The surface this antibody Fv covers is a patch of strands and neighbouring loops, where arginines lie beside small hydrophobic side chains and a glutamate. It belongs to a FecR domain-containing protein from Methylobacterium.

Target sequence: MVAALATLAPERQTGAPTPLRIAVGPAWTAVSLAPVRAAPQLHVSGDGAFSLRIDGTRVVRVAPDEGITVGTSYLRSLELRATRPTIVTLAPQRD

Starting design: VH: QVQLVQSGAEVKKPGASVKVSCKAFGYTFTDHEIHWVRQAPGQGLEWVGWIDPPSGDKNYAQKFQGRVTMTRDTSISTAYMELSRLRSDDTAVYYCARFSDDKDALDIWGQGTMVTVSS VL: DIQMTQSPSSVSASVGDRVTIACRASESVSSSLNWYQQRPGKAPQLLIYAASTLASGVPSRFSGSGSGTDFTLTINSLQPEDFATYYCQQSRYEPFTFGGGTKLEIK

This is the structural model for those sequences.
Amino acid sequence: MVAALATLAPERQTGAPTPLRIAVGPAWTAVSLAPVRAAPQLHVSGDGAFSLRIDGTRVVRVAPDEGITVGTSYLRSLELRATRPTIVTLAPQRD
Amino acid sequence: QVQLVQSGAEVKKPGASVKVSCKAFGYTFTDHEIHWVRQAPGQGLEWVGWIDPPSGDKNYAQKFQGRVTMTRDTSISTAYMELSRLRSDDTAVYYCARFSDDKDALDIWGQGTMVTVSS
Amino acid sequence: DIQMTQSPSSVSASVGDRVTIACRASESVSSSLNWYQQRPGKAPQLLIYAASTLASGVPSRFSGSGSGTDFTLTINSLQPEDFATYYCQQSRYEPFTFGGGTKLEIK
């Protein structure tokens, strides 16, 4: 058991954060940005169609089976909505 | 079977307001956004904005901000678009259309409402 | 706003011909590009969505292709009922924007 603990690779603890899954409805839902800033990019996808509002101004429509990659460095706010109940997955990405 | 039926043609003077109705049949009105698109005579299509029937949320093209108001009455499956301070270049056919999030497209259109603004 | 440039603005062709209509977006809209057919005096009707998927009931002589900024509508074996104006429209960014239209006249 000591050998298993001693083989803990430090990179595991510095790896990409776990994707966030958010239930989204027709009202705009704000995303907490702290968990998603662990990587320079964020891939956003859903099990249905949804919309993003970036920095309170730019509205992007995302079709089913499609995603969008958003840079995190200058992102000030991110809001989500969907006409139908939709699970949106936010996956931090290194490149 | 699925259709959108709009109110009849309107003739207005400059400075007046017009309110166009759009009644939905054959589908669950609260499952889809209603978008509004206009077409001036002999011209192309221009997006005005949308309303989300269950929430009442809306977004308008910047050009119409401050002059357009979109509302709905879910009890009668009807959407409305009101355009105020009319001017002659608002003369157009105004369409309502159902937005399909699965298609990311306007898949059902009303027959259009001609609004004529003249002195 | 995303500008949509459609060409040609009009075309005259014979029954049985193949017609190609181009649409260019000022920035990438991915595959969020739709085509509408508008017959004279009628409302537009959805023809193609997601760049290449035919709407229900649309004949297989219609096809769409492209991604990003450059898109094409093709009509194979033109029929008399295809006399109409065709519009592309991007649905990636609000405001949604339309091309200027292509009027198809059949000889």
């Amino acid at each position: 058991m000591v050998a298993a603990l001693a083989t803990l690779a430090p990179e595991r603890q510095t790896g990409a954060p776990t994707p966030l899954r958010i239930a989204v409805g027709p009202a705009w839902t704000a995303v907490s940005l702290a968990p998603v800033r662990a990587a320079p990019q964020l891939h956003v996808s859903g099990d249905g169609a949804f919309s993003l509002r970036i920095d309170g101004t730019r509205v992007v429509r995302v079709a089913p089976d499609e995603g969008i990659t958003v840079g995190t460095s200058y992102l000030r706010s991110l809001e989500l909505r969907a006409t139908r109940p939709t699970i949106v997955t936010l996956a931090p990405q290194r490149d | 079977q699925v259709q959108l039926v709009q109110s009849g043609a309107e003739v207005k003077k400059p400075g007046a307001s017009v309110k166009v109705s759009c009644k939905a049949f054959g589908y669950t009105f609260t499952d889809h956004e209603i978008h509004w698109v206009r077409q001036a005579p002999g011209q192309g299509l221009e997006w005005v904005g949308w309303i989300d029937p269950p929430s009442g949320d809306k977004n308008y093209a910047q050009k119409f901000q401050g002059r357009v108001t979109m509302t709905r009455d879910t009890s009668i499956s009807t959407a409305y678009m009101e355009l105020s301070r009319l001017r002659s270049d608002d003369t157009a056919v105004y369409y309502c259309a159902r937005f399909s999030d699965d298609k990311d497209a306007l898949d059902i259109w009303g027959q259009g409402t001609m609004v004529t603004v003249s002195s | 706003d995303i500008q949509m440039t459609q060409s040609p603005s009009s075309v005259s062709a014979s029954v049985g011909d193949r017609v190609t209509i181009a649409c260019r977006a000022s920035e990438s809209v991915s595959s969020s590009l739709n085509w509408y057919q508008q017959r004279p005096g009628k409302a537009p009707q959805l023809l193609i969505y997601a760049a290449s998927t035919l709407a229900s009931g649309v004949p297989s002589r219609f096809s769409g292709s492209g991604s990003g900024t450059d898109f094409t509508l093709t009509i194979n074996s033109l029929q008399p009922e295809d006399f109409a104006t065709y519009y592309c429209q991007q649905s990636r960014y609000e405001p949604f924007t339309f091309g200027g239209g292509t009027k198809l006249e059949i000889k």

Binder residues are marked heavy or light, and numbering runs sequentially along each chain. Each round edits the template, meaning the best design so far. All structures and outcomes here come from computation, with nothing measured at the bench.

## Round 1: light Tyr93Phe and Glu94Met

In CDR-L3, light Tyr93 rests against target Arg58 and Val60. Light Glu94 touches target Val59, pairs backbones with it, and forms a salt bridge with Arg61. What happens when both become less polar?

Prediction: The variant underperforms the template by a wide margin in silico. No reliable pose emerges, and this round alone cannot separate the two edits.

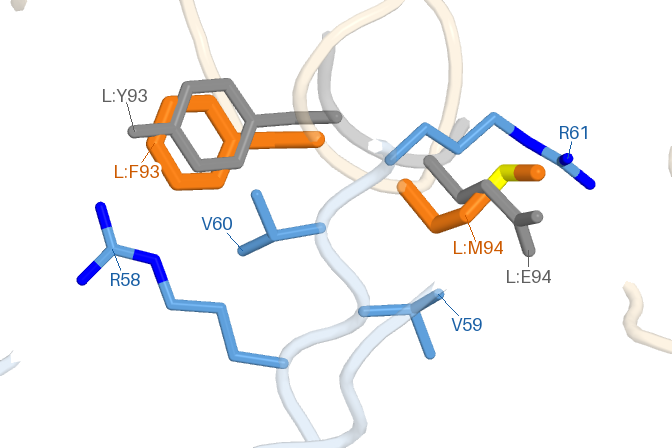
Light Tyr93Phe and Glu94Met by target Arg58 to Arg61, with old side chains gray, new ones orange and target residues blue. Dashes in these pictures mark polar contacts in a single prediction; some don't hold up in repeat predictions, and the text doesn't count them.

## Round 2: light Ser30Thr

Light Ser30, in CDR-L1, only grazes target Glu66. Does threonine, with its extra methyl group, make a difference?

Prediction: The two designs are about level, so the template stays. Threonine hydrogen-bonds to target Glu66, apparently adding little.

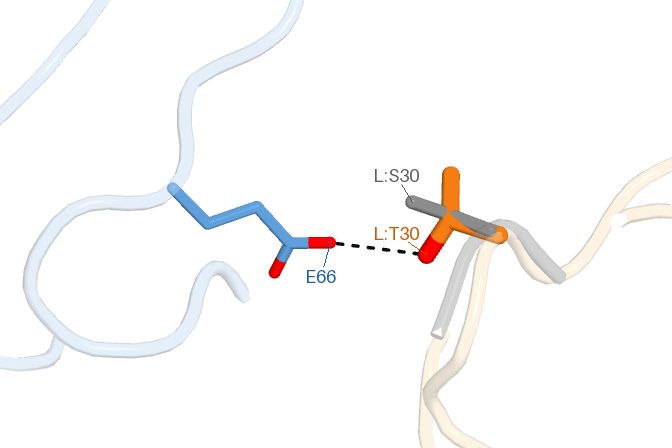
Light Ser30Thr beside target Glu66.

## Round 3: light Tyr93Phe

Light Tyr93 lies against target Arg58 and Val60. What if losing its hydroxyl is the only change?

Prediction: The variant roughly matches the template and is set aside. Phenylalanine keeps both contacts, suggesting that the hydroxyl is dispensable and that light Glu94Met drives the loss in round 1.

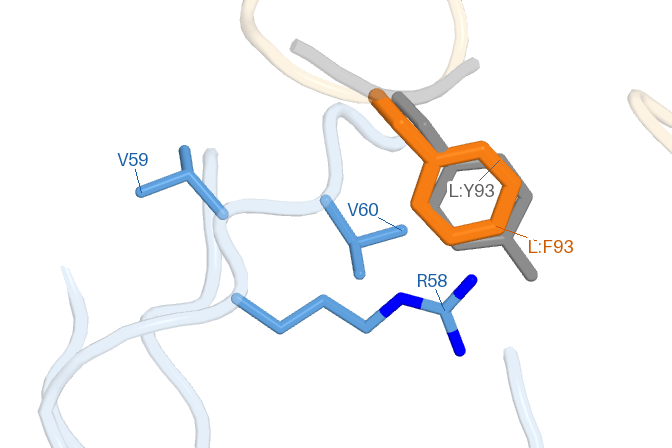
Light Tyr93Phe with target Arg58, Val59 and Val60.

## Round 4: heavy Asp101Glu

Heavy Asp101, in CDR-H3, sits against target Ala49. How does a longer acid fare?

Prediction: Little changes, and the template stands. Glutamate still meets target Ala49 and also reaches Thr83 with a hydrogen bond, to no evident benefit.

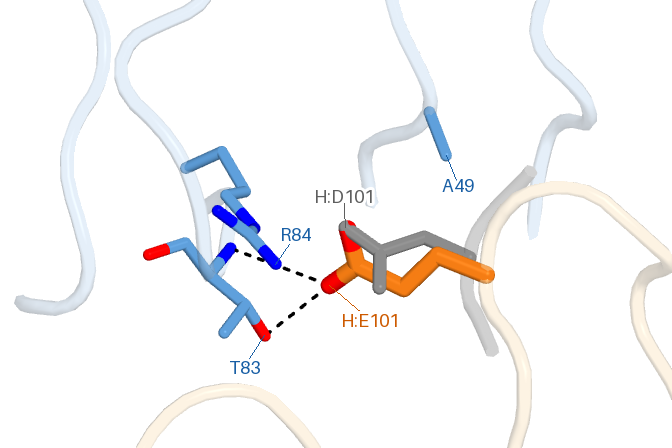
Heavy Asp101Glu with target Ala49, Thr83 and Arg84.

## Round 5: light Arg92Tyr

Light Arg92, in CDR-L3, lies across target Val60 and Ile68, pairs backbones with Arg61, and forms a salt bridge with Glu66. What does an aromatic ring do here?

Prediction: It underperforms in silico and is dropped. Tyrosine keeps the Val60 contact and the backbone bond, and heavy Ser55 now meets target Pro26. Losing target Glu66 and Ile68 probably outweighs that gain.

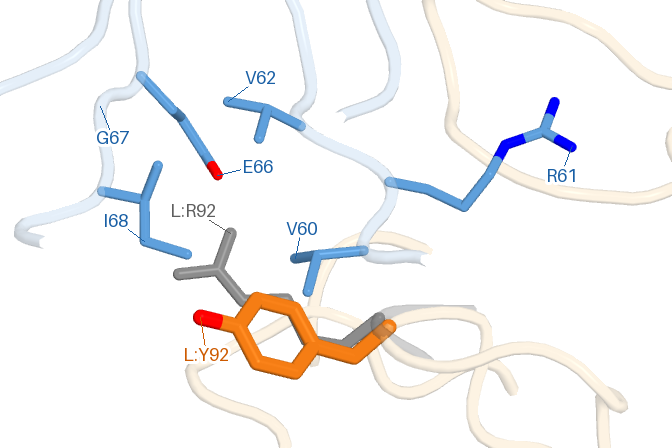
Light Arg92Tyr with target Val60, Arg61, Glu66 and Ile68.

## Round 6: light Glu94Phe

Light Glu94 holds target Val59 through backbone pairing and Arg61 through charge. How does a large hydrophobic residue compare?

Prediction: In silico, the variant severely underperforms the template. It yields no trustworthy pose, but phenylalanine, like methionine earlier, cannot form the salt bridge, a likely cause of both losses.

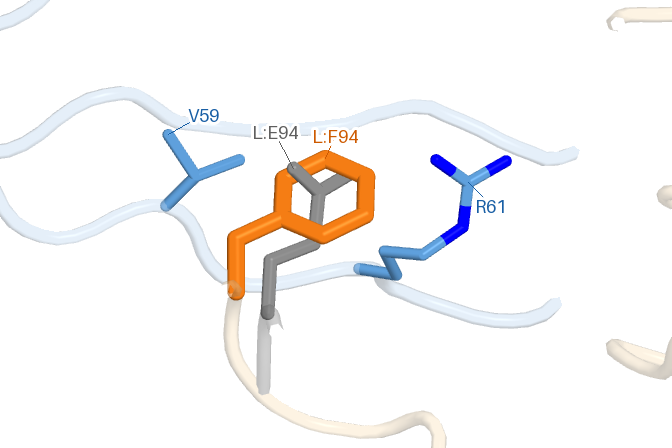
Light Glu94Phe with target Val59 and Arg61.

## Round 7: heavy Asp102Val

Heavy Asp102, in CDR-H3, has no consistent contact with the target. Does trading its charge for a small hydrophobic group matter?

Prediction: The result is a near tie, and the edit is not kept. Valine finds no lasting partner either.

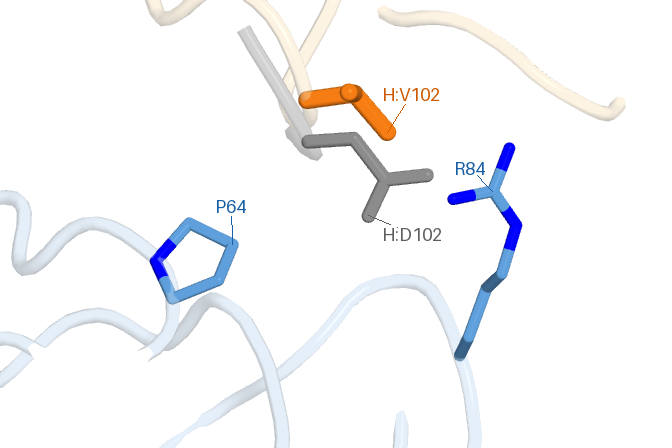
Heavy Asp102Val with target Pro64 and Arg84.

## Round 8: light Arg92Ile

Light Arg92 contacts the hydrophobic target residues Val60 and Ile68, as well as Glu66 and the Arg61 backbone. Would a branched hydrocarbon suit this setting?

Prediction: Isoleucine underperforms arginine in silico. The pose is too uncertain to read, though the missing positive charge is a plausible reason.

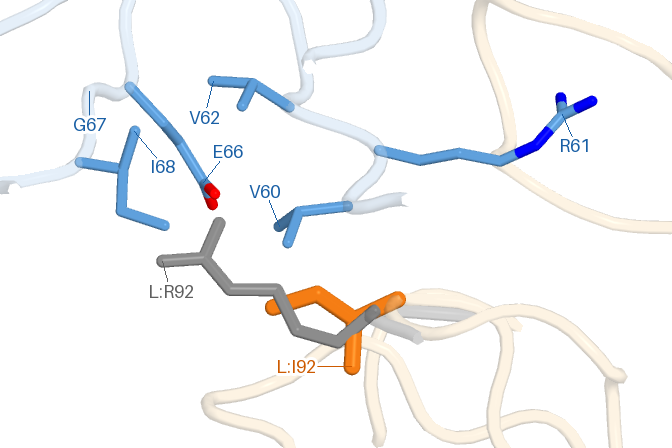
Light Arg92Ile with target Val60, Glu66 and Ile68.

## Round 9: heavy Asp57Thr

Heavy Asp57, in CDR-H2, just brushes target Pro26 and Trp28. What follows from a neutral side chain with a hydroxyl?

Prediction: The variant outperforms the template in silico and replaces it. Threonine hydrogen-bonds to the backbone of target Pro26 and leans on Arg81, while heavy Ser55 settles against Pro26. Having both a hydroxyl and a methyl probably suits this junction of loop and strand.

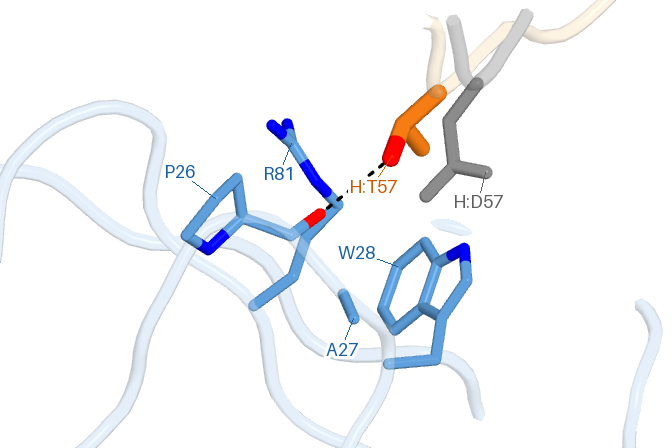
Heavy Asp57Thr with target Pro26, Trp28 and Arg81.

## Round 10: light Ser30Thr

In the new template, light Ser30 hydrogen-bonds to target Glu66. Does threonine behave differently on this background?

Prediction: Again the designs are about even, and serine stays. Either hydroxyl makes the same bond.

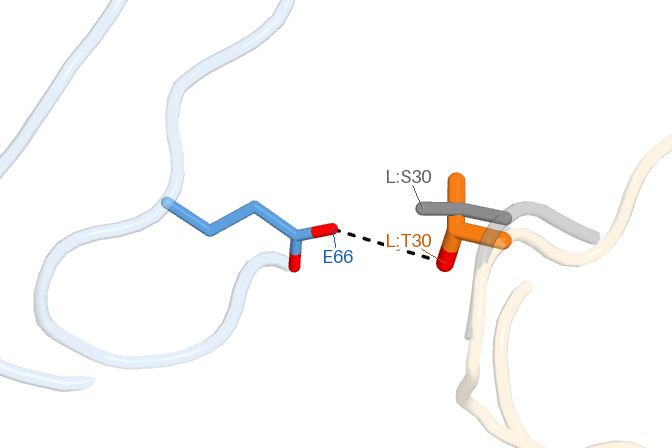
Light Ser30Thr next to target Glu66.

## Round 11: heavy Asp101Tyr

Heavy Asp101 now forms a salt bridge with target Arg84 while touching Ala49. What if tyrosine takes its place?

Prediction: It performs on a par with the template and is not adopted. Tyrosine instead contacts and hydrogen-bonds to target Thr83, while heavy Glu33 loses its own bond there. The gains and losses may cancel.

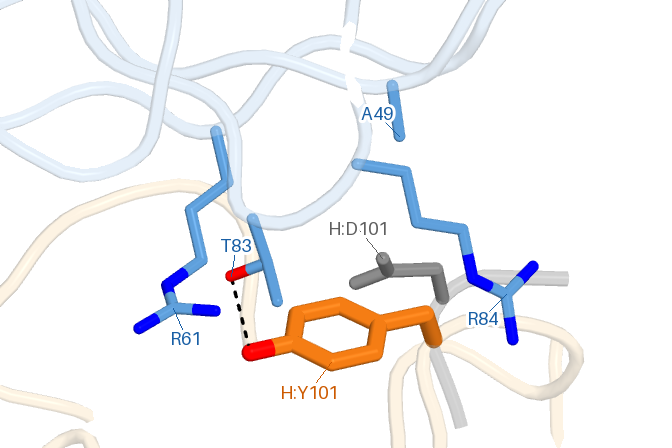
Heavy Asp101Tyr with target Ala49, Thr83 and Arg84.

## Round 12: light Arg92Met

Here light Arg92 touches target Val60, bonds to the Arg61 backbone, and pairs with Glu66. How does a similarly flexible but neutral chain fare?

Prediction: Methionine underperforms in silico. The Val60 contact and backbone pairing survive, but the salt bridge and the side-chain bond to Arg61 go, as does the bond from light Ser30 to target Glu66. Every replacement tried here lacks arginine's charge, which likely explains their shared outcome.

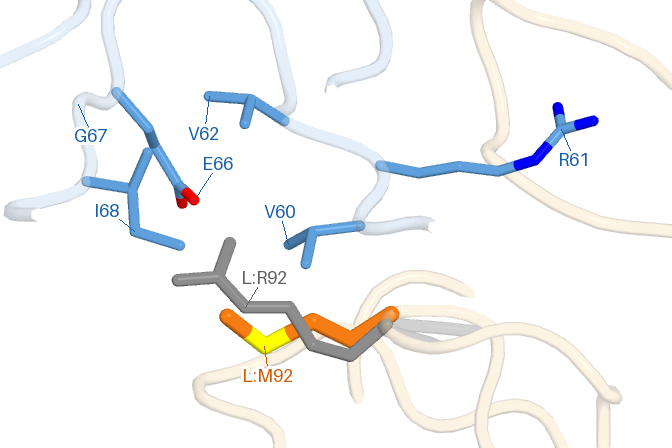
Light Arg92Met with target Val60, Arg61 and Glu66.

## Round 13: heavy Asp31Thr and Asp102Arg

Heavy Asp31, in CDR-H1, skims target Thr83, and heavy Asp102 now has a salt bridge with target Arg84. What comes of neutralizing one charge and reversing the other?

Prediction: Together the edits outperform the template in silico, and both carry forward. Heavy Thr31 lightly touches target Thr83 and Arg84, while heavy Arg102 puts like charge near Arg84. These contacts do not explain the gain, and neither edit can be credited alone.

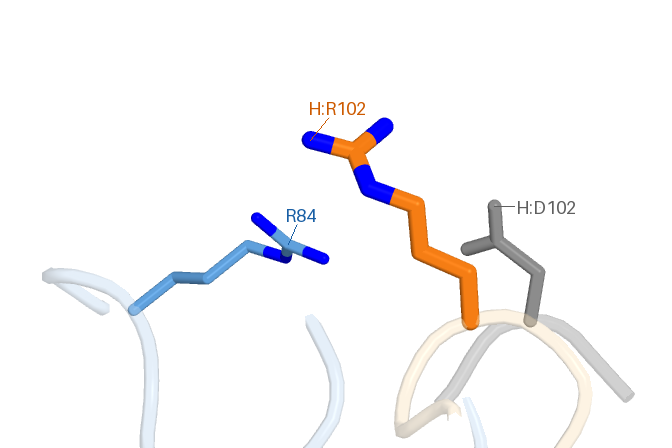
Heavy Asp102Arg beside target Arg84.

## Round 14: light Ser91Thr

Light Ser91, in CDR-L3, makes only glancing contact with target Arg61. What does an added methyl do?

Prediction: This variant underperforms in silico and is discarded. Threonine hardly touches target Arg61 either, but that arginine switches from light Glu94 to heavy Asp101 and Asp104, and Asp101 releases target Arg84. The rearranged salt bridges may be less favorable.

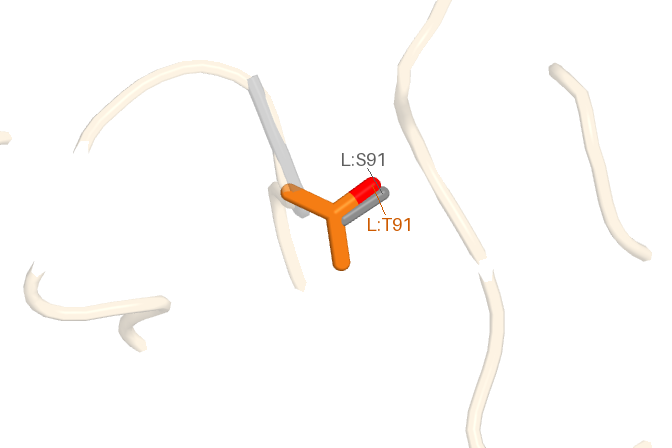
Light Ser91Thr, with no target residue near enough to draw.

## Round 15: light Ser32Asp

Light Ser32, in CDR-L1, sits at the edge of contact with target Glu66. How does an acid fit this part of an arginine-rich site?

Prediction: Aspartate underperforms serine in silico, probably because it repels the nearby Glu66. Light Arg92 also loses a hydrogen bond to the backbone of target Arg61, although light Glu94 gains packing against that residue.

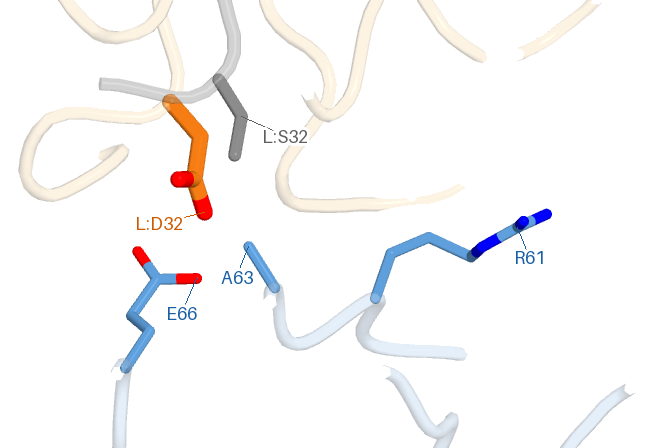
Light Ser32Asp with target Arg61, Ala63 and Glu66.

## Round 16: heavy Asp104Gln

Heavy Asp104, in CDR-H3, scarcely reaches target Arg61 and Ala63. What about a longer, neutral amide?

Prediction: The edit outperforms in silico and joins the template. Glutamine rests against target Ala63, and heavy Thr57 regains contact with target Arg81. Extra reach without charge plausibly suits the small nonpolar alanine.

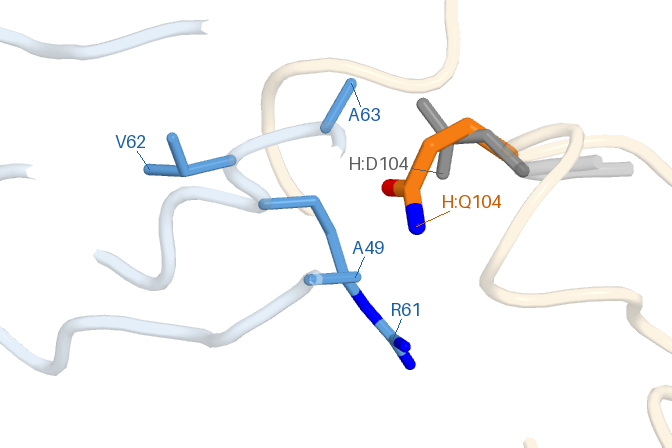
Heavy Asp104Gln with target Ala49, Arg61 and Ala63.

## Round 17: heavy Glu33Asp and light Phe96Tyr

Heavy Glu33, in CDR-H1, forms salt bridges with target Arg61 and Arg81 and hydrogen-bonds to Thr83. Light Phe96, in CDR-L3, presses against target Arg61. What if the acid shortens and the ring gains a hydroxyl?

Prediction: The pair greatly underperforms in silico and is not kept. Heavy Asp33 holds target Arg81 and Thr83 but loses Arg61, which light Tyr96 only grazes. Heavy Phe99, Thr57 and Asp101 lose target Arg61, Arg81 and Arg84, respectively. Although heavy Asp101 and Gln104 now bond to Arg61, disruption around this arginine is the likely cause, with each edit's share unknown.

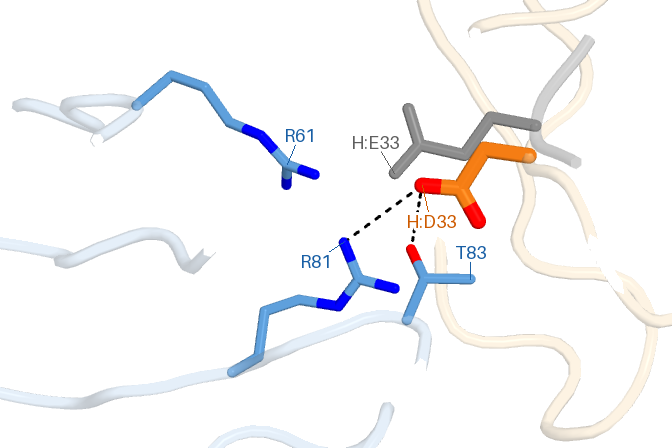
Heavy Glu33Asp with target Arg61, Arg81 and Thr83.

## What the target wants

The best design overall comes from round 16 and far outperforms the start in silico. It carries heavy Asp31Thr, Asp57Thr, Asp102Arg and Asp104Gln.

Final design: VH: QVQLVQSGAEVKKPGASVKVSCKAFGYTFTTHEIHWVRQAPGQGLEWVGWIDPPSGTKNYAQKFQGRVTMTRDTSISTAYMELSRLRSDDTAVYYCARFSDRKQALDIWGQGTMVTVSS VL: DIQMTQSPSSVSASVGDRVTIACRASESVSSSLNWYQQRPGKAPQLLIYAASTLASGVPSRFSGSGSGTDFTLTINSLQPEDFATYYCQQSRYEPFTFGGGTKLEIK

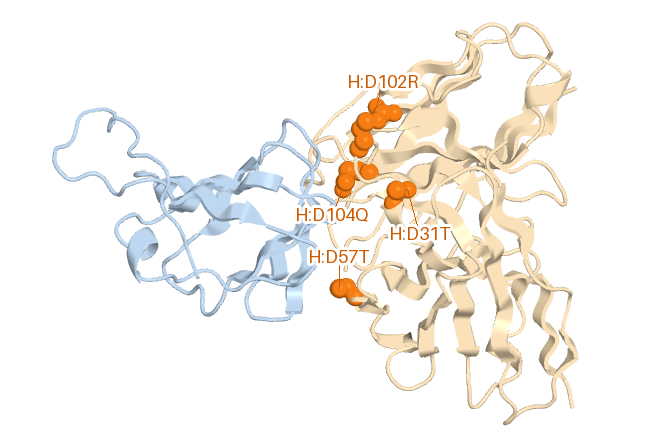
The final complex, with the target pale blue, the binder pale orange and side chains that differ from the start as orange spheres.

The predictions favor acids placed precisely against the target's strand arginines: light Glu94 and heavy Glu33 at Arg61, heavy Glu33 and Asp52 at Arg81, and light Glu27 at Arg58. Aromatic rings flank the same arginines, with light Phe96 and heavy Phe99 on Arg61, heavy Trp50 on Arg81, and either tyrosine or phenylalanine at light 93 on Arg58. Several of these positions are never edited, so their roles rest on modelled contacts alone. CDR-L3 also pairs backbones with the target strand, and arginine is preferred at light 92, facing target Glu66.

Where aspartate makes only marginal contact, the predictions favor neutral polar residues that engage the surface, namely threonine at heavy 57 and glutamine at heavy 104. Light 30 and heavy 101 and 102 tolerate the changes tried. The predictions argue against hydrophobic replacements at light 92 or 94, an acid at light 32, threonine at light 91, and the combination of a shorter acid at heavy 33 with tyrosine at light 96.